User: My target is the CID domain of human Pcf11, a pre-mRNA cleavage factor, and my binder is a nanobody.

Target: AREDACRDYQSSLEDLTFNSKPHINMLTILAEENLPFAKEIVSLIEAQTAKAPSSEKLPVMYLMDSIVKNVGREYLTAFTKNLVATFICVFEKVDENTRKSLFKLRSTWDEIFPLKKLYALDVRVNSLD

Starting nanobody: EVQLVESGGGLVQAGGSLRLSCAASGFTVSSYVMGWYRQAPGKQRVVVASILSSGSTNYPDSVKGRFTISRDNAKNTVYLQMNSLKPEDTAVYYCAKYADYGGDWRHWGQGTQVTVSS

The two are predicted to dock like this:
């Protein structure tokens, strides 16, 4: 059951190659249905941010955002753990227009993620920009 | 401004039925994932139904076959039909509008109390 759920999620996640509202929403609903496997699903999403081509990284970041805002709970805790590393990995490898989108996305997180994590993230981003 | 107003709650005997309504304003319900959640005293709010823009619906096993989410796009209203009610269904029921990615928080209504007597 766990292995099947993760395999199915990973397959659909790998097909998320652009900002598709229906696809991101479907993956968010699937994450909610698979809440007991939140740690595993978060690991899959984090791995996808690293391995996806630069042009396909932003949709995966938007998926993380959707899950945190619409599901929360164990997903918020799990995504928080590697938030800075994940964000910076993407930020370093994308073009200027995508960086603007990431700044806008970050601007929506003040009441979502712990302030200490957001401060660390902002310091790292400022040193790279 | 986004507003969600739930109605239709009340006291019902076990085995009975209720239909909840969620009147929405400030957005078009068919453009978003809409959901019904419930919260029993001392517990976390949990999803009991969702409907995607496509019209596809999802339910947890605890209510599958008994609860039906639907919408009337002309009235900009979402419904929850609850059949075969059990005392464990007693909770405050909330309508929710999911956030689009990169957008604001999801929005909640004020809730409507459903009490199922044995």
């Amino acid at each position: 059951a766990r292995e099947d759920a993760c395999r199915d999620y990973q397959s659909s996640l790998e097909d998320l190659t652009f900002n598709s509202k229906p696809h991101i929403n479907m993956l968010t609903i699937l994450a909610e249905e698979n809440l007991p496997f939140a740690k595993e699903i978060v690991s899959l999403i984090e791995a996808q941010t690293a391995k996806a081509p630069s042009s396909e990284k932003l949709p995966v970041m938007y998926l993380m955002d959707s899950i945190v805002k619409n599901v929360g709970r164990e997903y918020l805790t799990a995504f928080t753990k590697n938030l800075v590393a994940t964000f910076i990995c993407v930020f370093e490898k994308v073009d200027e227009n995508t960086r603007k989108s990431l700044f806008k996305l970050r601007s929506t997180w003040d009441e979502i993620f712990p302030l200490k994590k957001l401060y660390a993230l902002d310091v790292r981003v400022n040193s790279l920009d | 401004e986004v507003q969600l107003v739930e109605s239709g709650g009340g006291l019902v005997q076990a085995g009975g039925s209720l239909r909840l309504s969620c009147a929405a304003s400030g957005f078009t319900v068919s453009s978003y994932v809409m959901g019904w959640y419930r919260q029993a005293p001392g517990k976390q709010r949990v999803v009991v139904a969702s409907i995607l823009s496509s019209g596809s619906t999802n339910y947890p096993d605890s209510v599958k076959g008994r609860f039906t989410i639907s919408r009337d796009n002309a009235k900009n209203t979402v419904y929850l039909q609850m059949n075969s009610l059990k005392p464990e269904d007693t909770a405050v029921y909330y309508c929710a509008k999911y956030a689009d990615y990169g957008g604001d928080w999801r929005h909640w209504g004020q809730g409507t109390q459903v009490t199922v007597s044995s």

Where do they meet?

Reply: The site is mostly helical, spanning target N19 to E33, Y62 to R73, and a patch around I112. Each chain is numbered sequentially, without an antibody scheme. All structures and outcomes here come from computation, not experiment. I call the best design so far the template.

User: Would swapping the template for the N58Y variant improve binding?

Reply: Yes, an improvement is predicted. In CDR2, asparagine rests against target I29. The larger tyrosine also reaches target E33, and covering more of that helix may be what helps. N58Y joins the template.

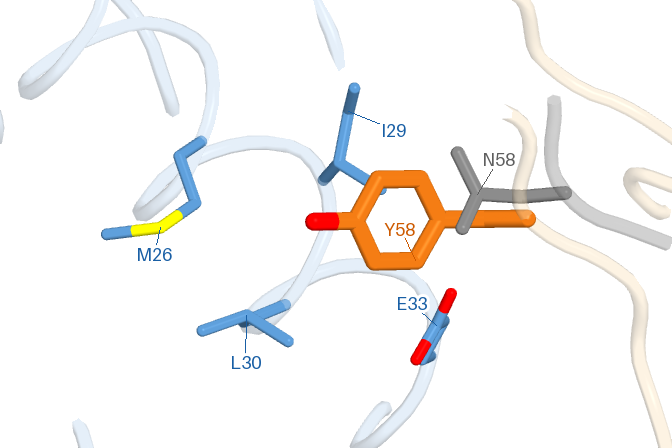
N58Y, with the old side chain gray, the new one orange, and target M26, I29, L30 and E33 blue. Each close-up shows one of several predicted models, with close polar atoms joined by dashes; the text goes by what most predictions agree on, which may be fewer bonds.

User: Should the Y101W variant bind worse than the template?

Reply: Yes, it is predicted to be worse. This CDR3 tyrosine nestles against target K21, I24 and Y62. Tryptophan keeps those neighbors and adds target N19, so the contacts alone don't explain the loss.

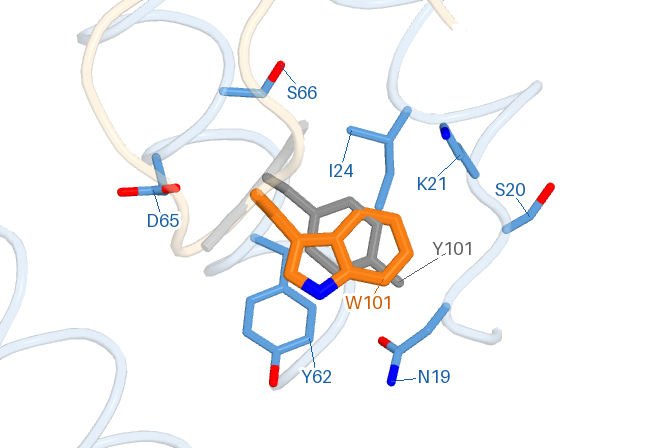
Y101W beside target N19, K21, I24 and Y62.

User: Assume Y101S is introduced. Is binding predicted to drop?

Reply: Yes, predicted binding probably drops. Serine still touches target Y62 but gives up K21 and I24, suggesting it is too small to fill the ring's space.

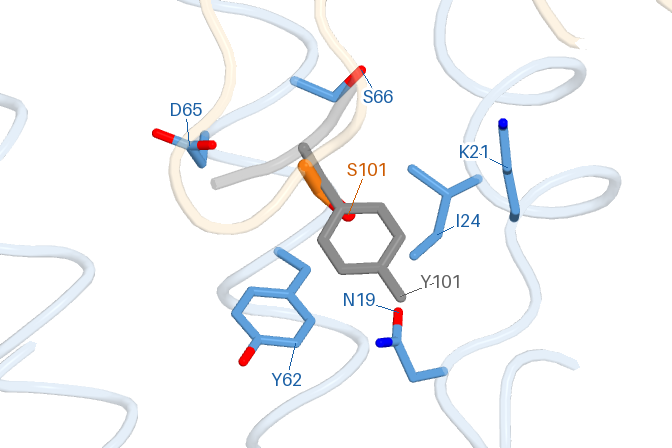
Y101S beside target K21, I24 and Y62.

User: Identify the impact of R106N on binding strength.

Reply: Predicted strength decreases. The CDR3 arginine lies against target N70 and hydrogen-bonds to its backbone. Asparagine bonds to the backbone of target K69 instead, and may be too short to preserve the packing.

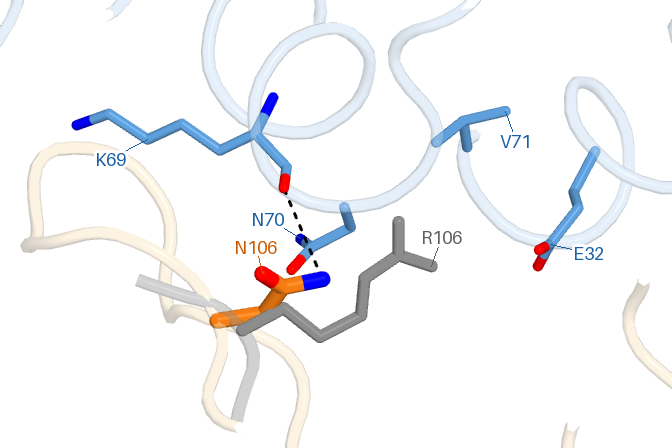
R106N near target E32, K69 and N70.

User: Would the Y98Q variant be a step up?

Reply: No, a large setback is predicted. This CDR3 tyrosine hydrogen-bonds to target E32 and touches N70. Glutamine keeps N70 but bonds to target N25, while binder V33 and L52 lose target I29. A flexible amide apparently cannot replace the ring and its hydroxyl.

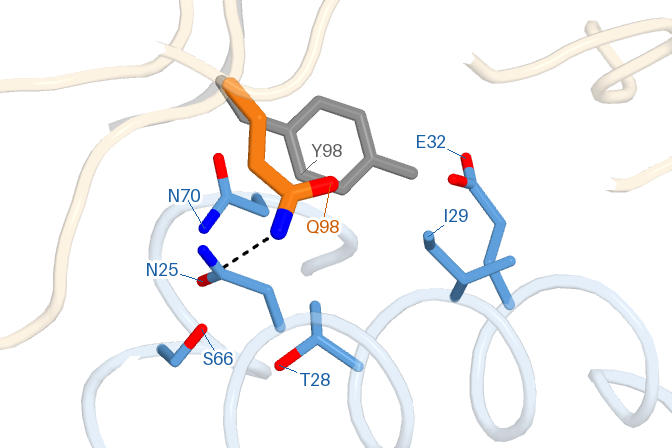
Y98Q among target N25, I29, E32 and N70.

User: Should G102Y weaken binding?

Reply: Yes, it is expected to bind far worse. The CDR3 backbone bond to target D65 survives, and tyrosine adds contact with target Y62 and K104. However, binder V33 loses target I29 and binder Y58 loses target E33, so the bulk may shift how the nanobody sits.

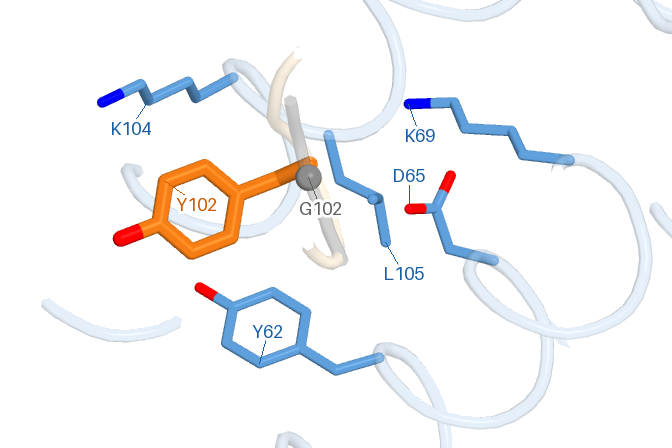
G102Y near target Y62, D65 and K104.

User: Suppose Y98A is made. Does predicted binding fall?

Reply: Yes, it is predicted to fall sharply. Alanine has neither the hydroxyl for target E32 nor the ring that meets target N70. No reliable binding arrangement emerges, so its own contacts are unknown.

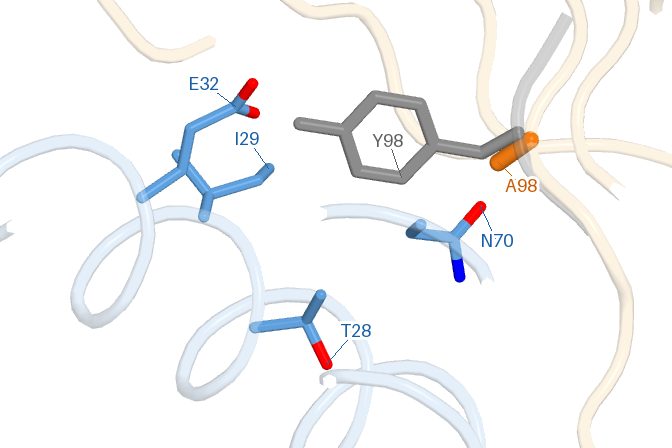
Y98A with target T28, I29, E32 and N70.

User: What does D100Y do to binding strength?

Reply: Computed strength decreases greatly. The CDR3 aspartate forms a salt bridge with target K21. Tyrosine is neutral and much larger, but the variant cannot be placed confidently, leaving the cause uncertain.

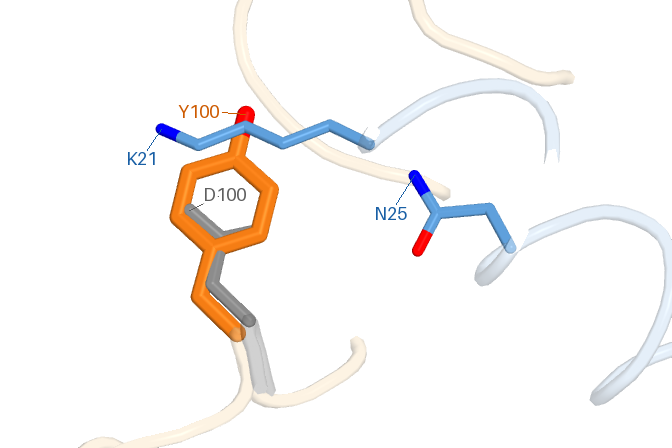
D100Y with target K21 and N25.

User: Would switching to V33T improve things?

Reply: No, it is a predicted setback. In CDR1, valine sits against target N25 and I29. Threonine hydrogen-bonds to N25 but loses I29, as do binder L52 and Y58. The polar bond seems a poor trade for hydrophobic contact.

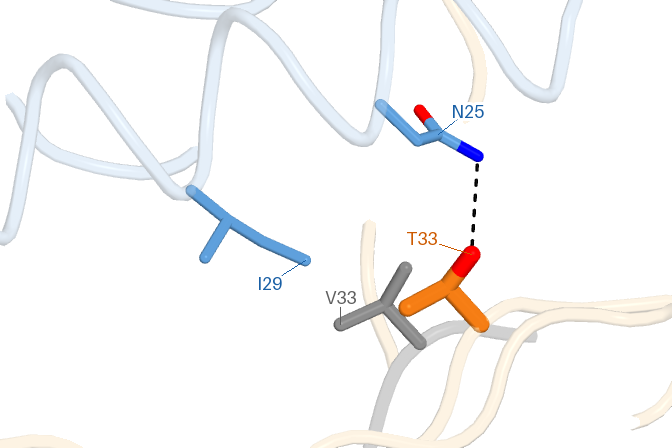
V33T beside target N25 and I29.

User: Should V33Q bind worse than the template?

Reply: Yes, far worse in the prediction. No dependable pose shows what replaces valine's contacts with target N25 and I29. Like threonine, glutamine may be too polar here, and it is longer too.

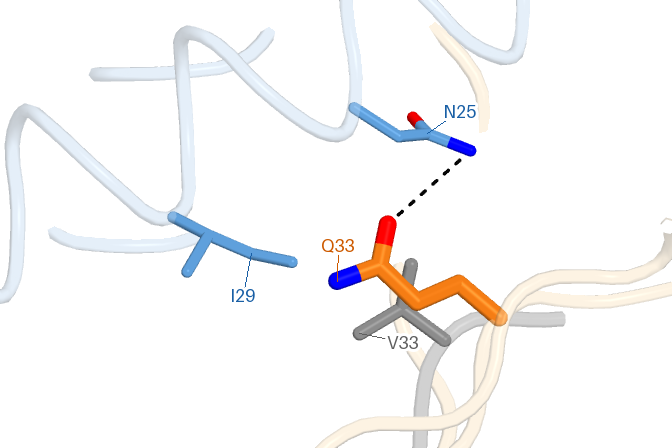
V33Q with target N25 and I29.

User: With D100E, is binding expected to drop?

Reply: Yes, a drop is predicted. Glutamate retains both the packing and the salt bridge with target K21, so the contacts offer no clear reason. Its extra length may fit less well.

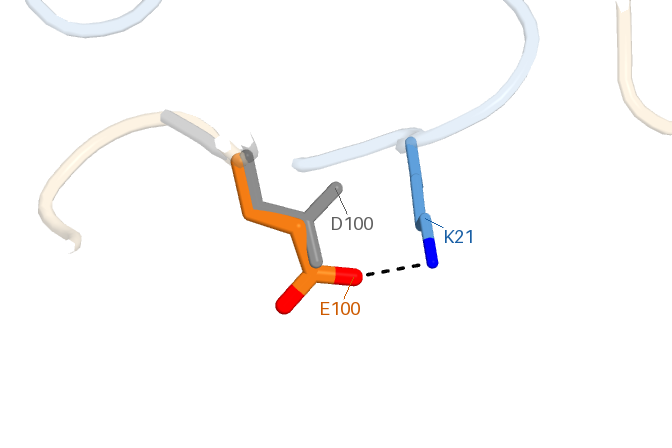
D100E beside target K21.

User: How does D104G affect binding strength?

Reply: Predicted strength is essentially unaffected. Aspartate and glycine alike only graze target K69, suggesting this CDR3 side chain contributes little. The template still carries only N58Y.

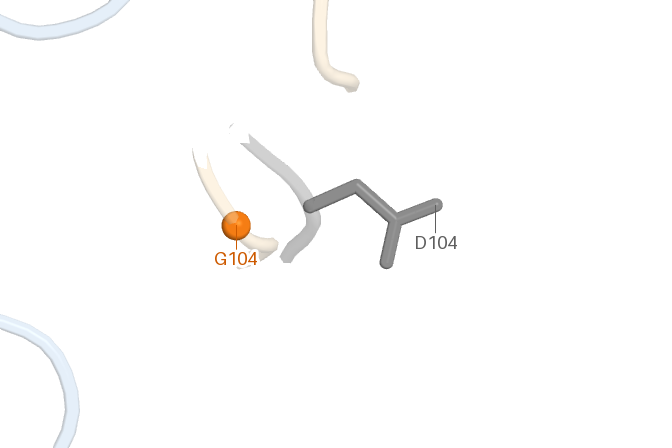
D104G, with no target residue close enough to draw.

User: Would the S50W variant improve on the template?

Reply: Yes, modelled binding improves. The CDR2 serine hardly reaches target I29, whereas tryptophan spreads across I29, E32 and E33 and hydrogen-bonds to E32. Binder Y58 trades target I29 and E33 for M26. The indole plausibly fills unused space while offering the glutamate a hydrogen-bond donor. S50W is carried forward.

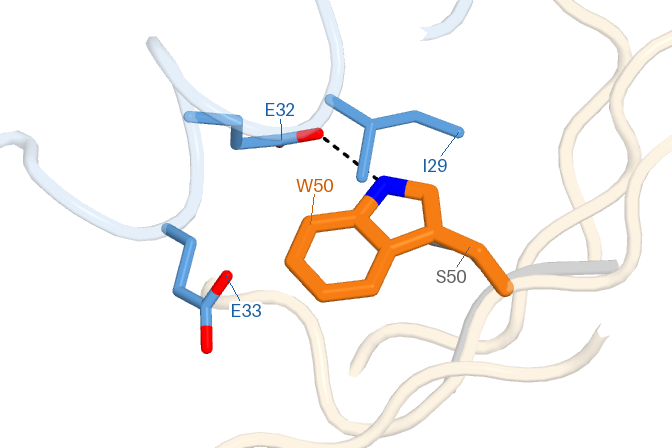
S50W beside target I29, E32 and E33.

User: Should D100V bind worse than this template?

Reply: No, it is predicted to be about the same. Valine loses the salt bridge and only brushes target K21. Given the glutamate and tyrosine variants, compactness may matter more than charge. The template keeps aspartate.

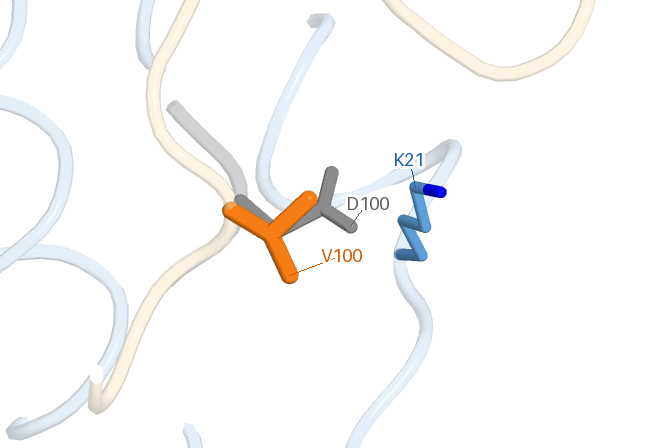
D100V beside target K21.

User: Assume D100W is introduced. Does binding decline?

Reply: Yes, a steep decline is predicted. Tryptophan exchanges the salt bridge for packing alone, against target K21 and I24. Binder S31 and Q44 lose their hydrogen bonds to target K21 and R73, respectively, consistent with bulk here disturbing the wider interface.

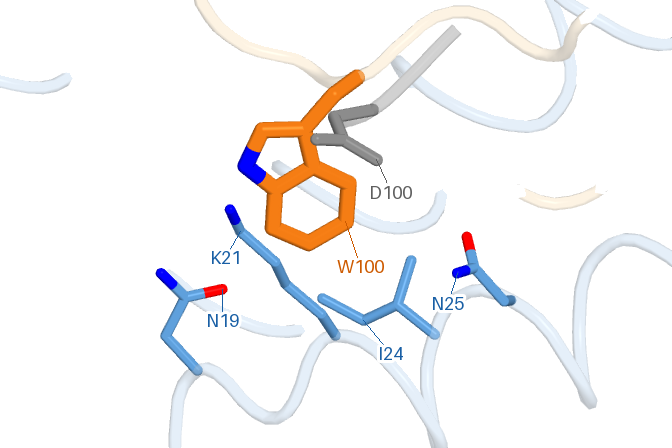
D100W near target N19, K21, I24 and N25.

User: Identify the effect of W50V.

Reply: Modelled binding strength decreases. Valine keeps target I29 but loses tryptophan's contacts with E32 and E33, including the hydrogen bond. Hydrophobicity without reach seems insufficient, and tryptophan stays.

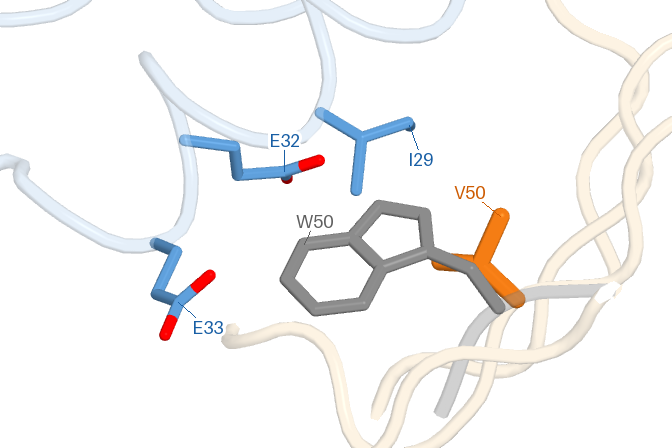
W50V beside target I29, E32 and E33.

User: Would replacing the template with the W105K variant help?

Reply: Yes, it is a predicted improvement. The CDR3 tryptophan leans on target K69 and I112. Lysine keeps I112 and forms a salt bridge with target E111. Its hydrocarbon stem and charged tip likely suit that pairing of hydrophobic and acidic loop residues. W105K is kept.

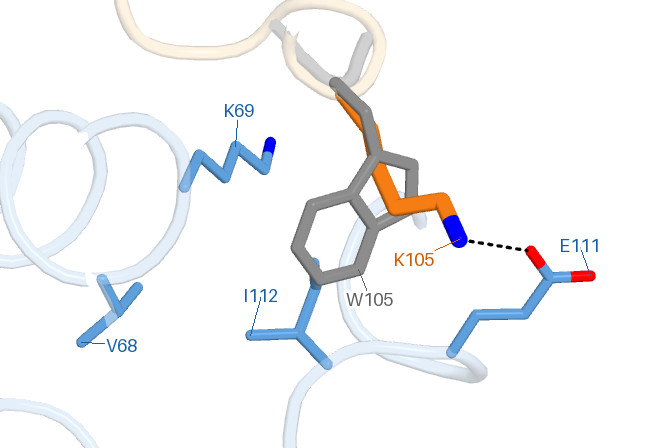
W105K near target K69, E111 and I112.

User: Which design is best overall?

Reply: The one combining N58Y, S50W and W105K. It is predicted to bind far better than the starting nanobody, with a confidently modelled interface.

Final nanobody: EVQLVESGGGLVQAGGSLRLSCAASGFTVSSYVMGWYRQAPGKQRVVVAWILSSGSTYYPDSVKGRFTISRDNAKNTVYLQMNSLKPEDTAVYYCAKYADYGGDKRHWGQGTQVTVSS

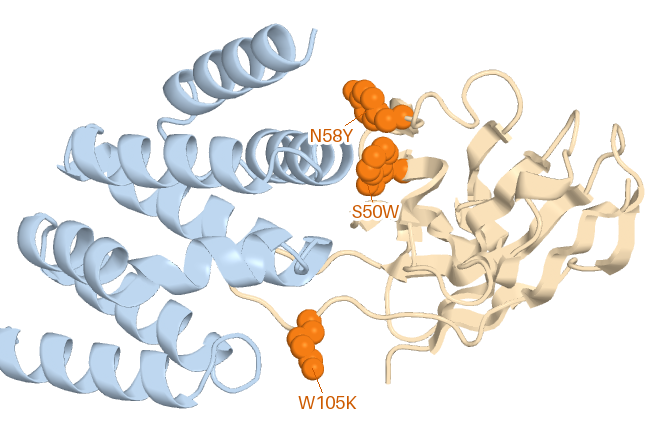
The final complex, with the target pale blue, the binder pale orange, and the N58Y, S50W and W105K side chains as orange spheres.

User: What does this target want from a binder?

Reply: The predictions favor broad coverage of the target helix bearing M26, I29, E32 and E33, supplied by binder W50 and Y58 alongside the small, nonpolar V33. Target E32 accepts hydrogen bonds from binder Y37, W50 and Y98, and both replacements tried for Y98 are very costly.

Elsewhere in CDR3, they favor a compact aspartate or valine at 100, tyrosine at 101, glycine at 102, lysine at 105 facing target E111, and arginine at 106 against target N70. Binder position 104 tolerates glycine.

They disfavor longer or bulkier residues at binder 100, an aromatic ring at 102, tryptophan and probably serine at 101, polar replacements at 33, and smaller side chains at 50, 98 and 106. Added bulk appears useful where there is room for it, as in CDR2, but extra contacts alone do not ensure better predicted binding.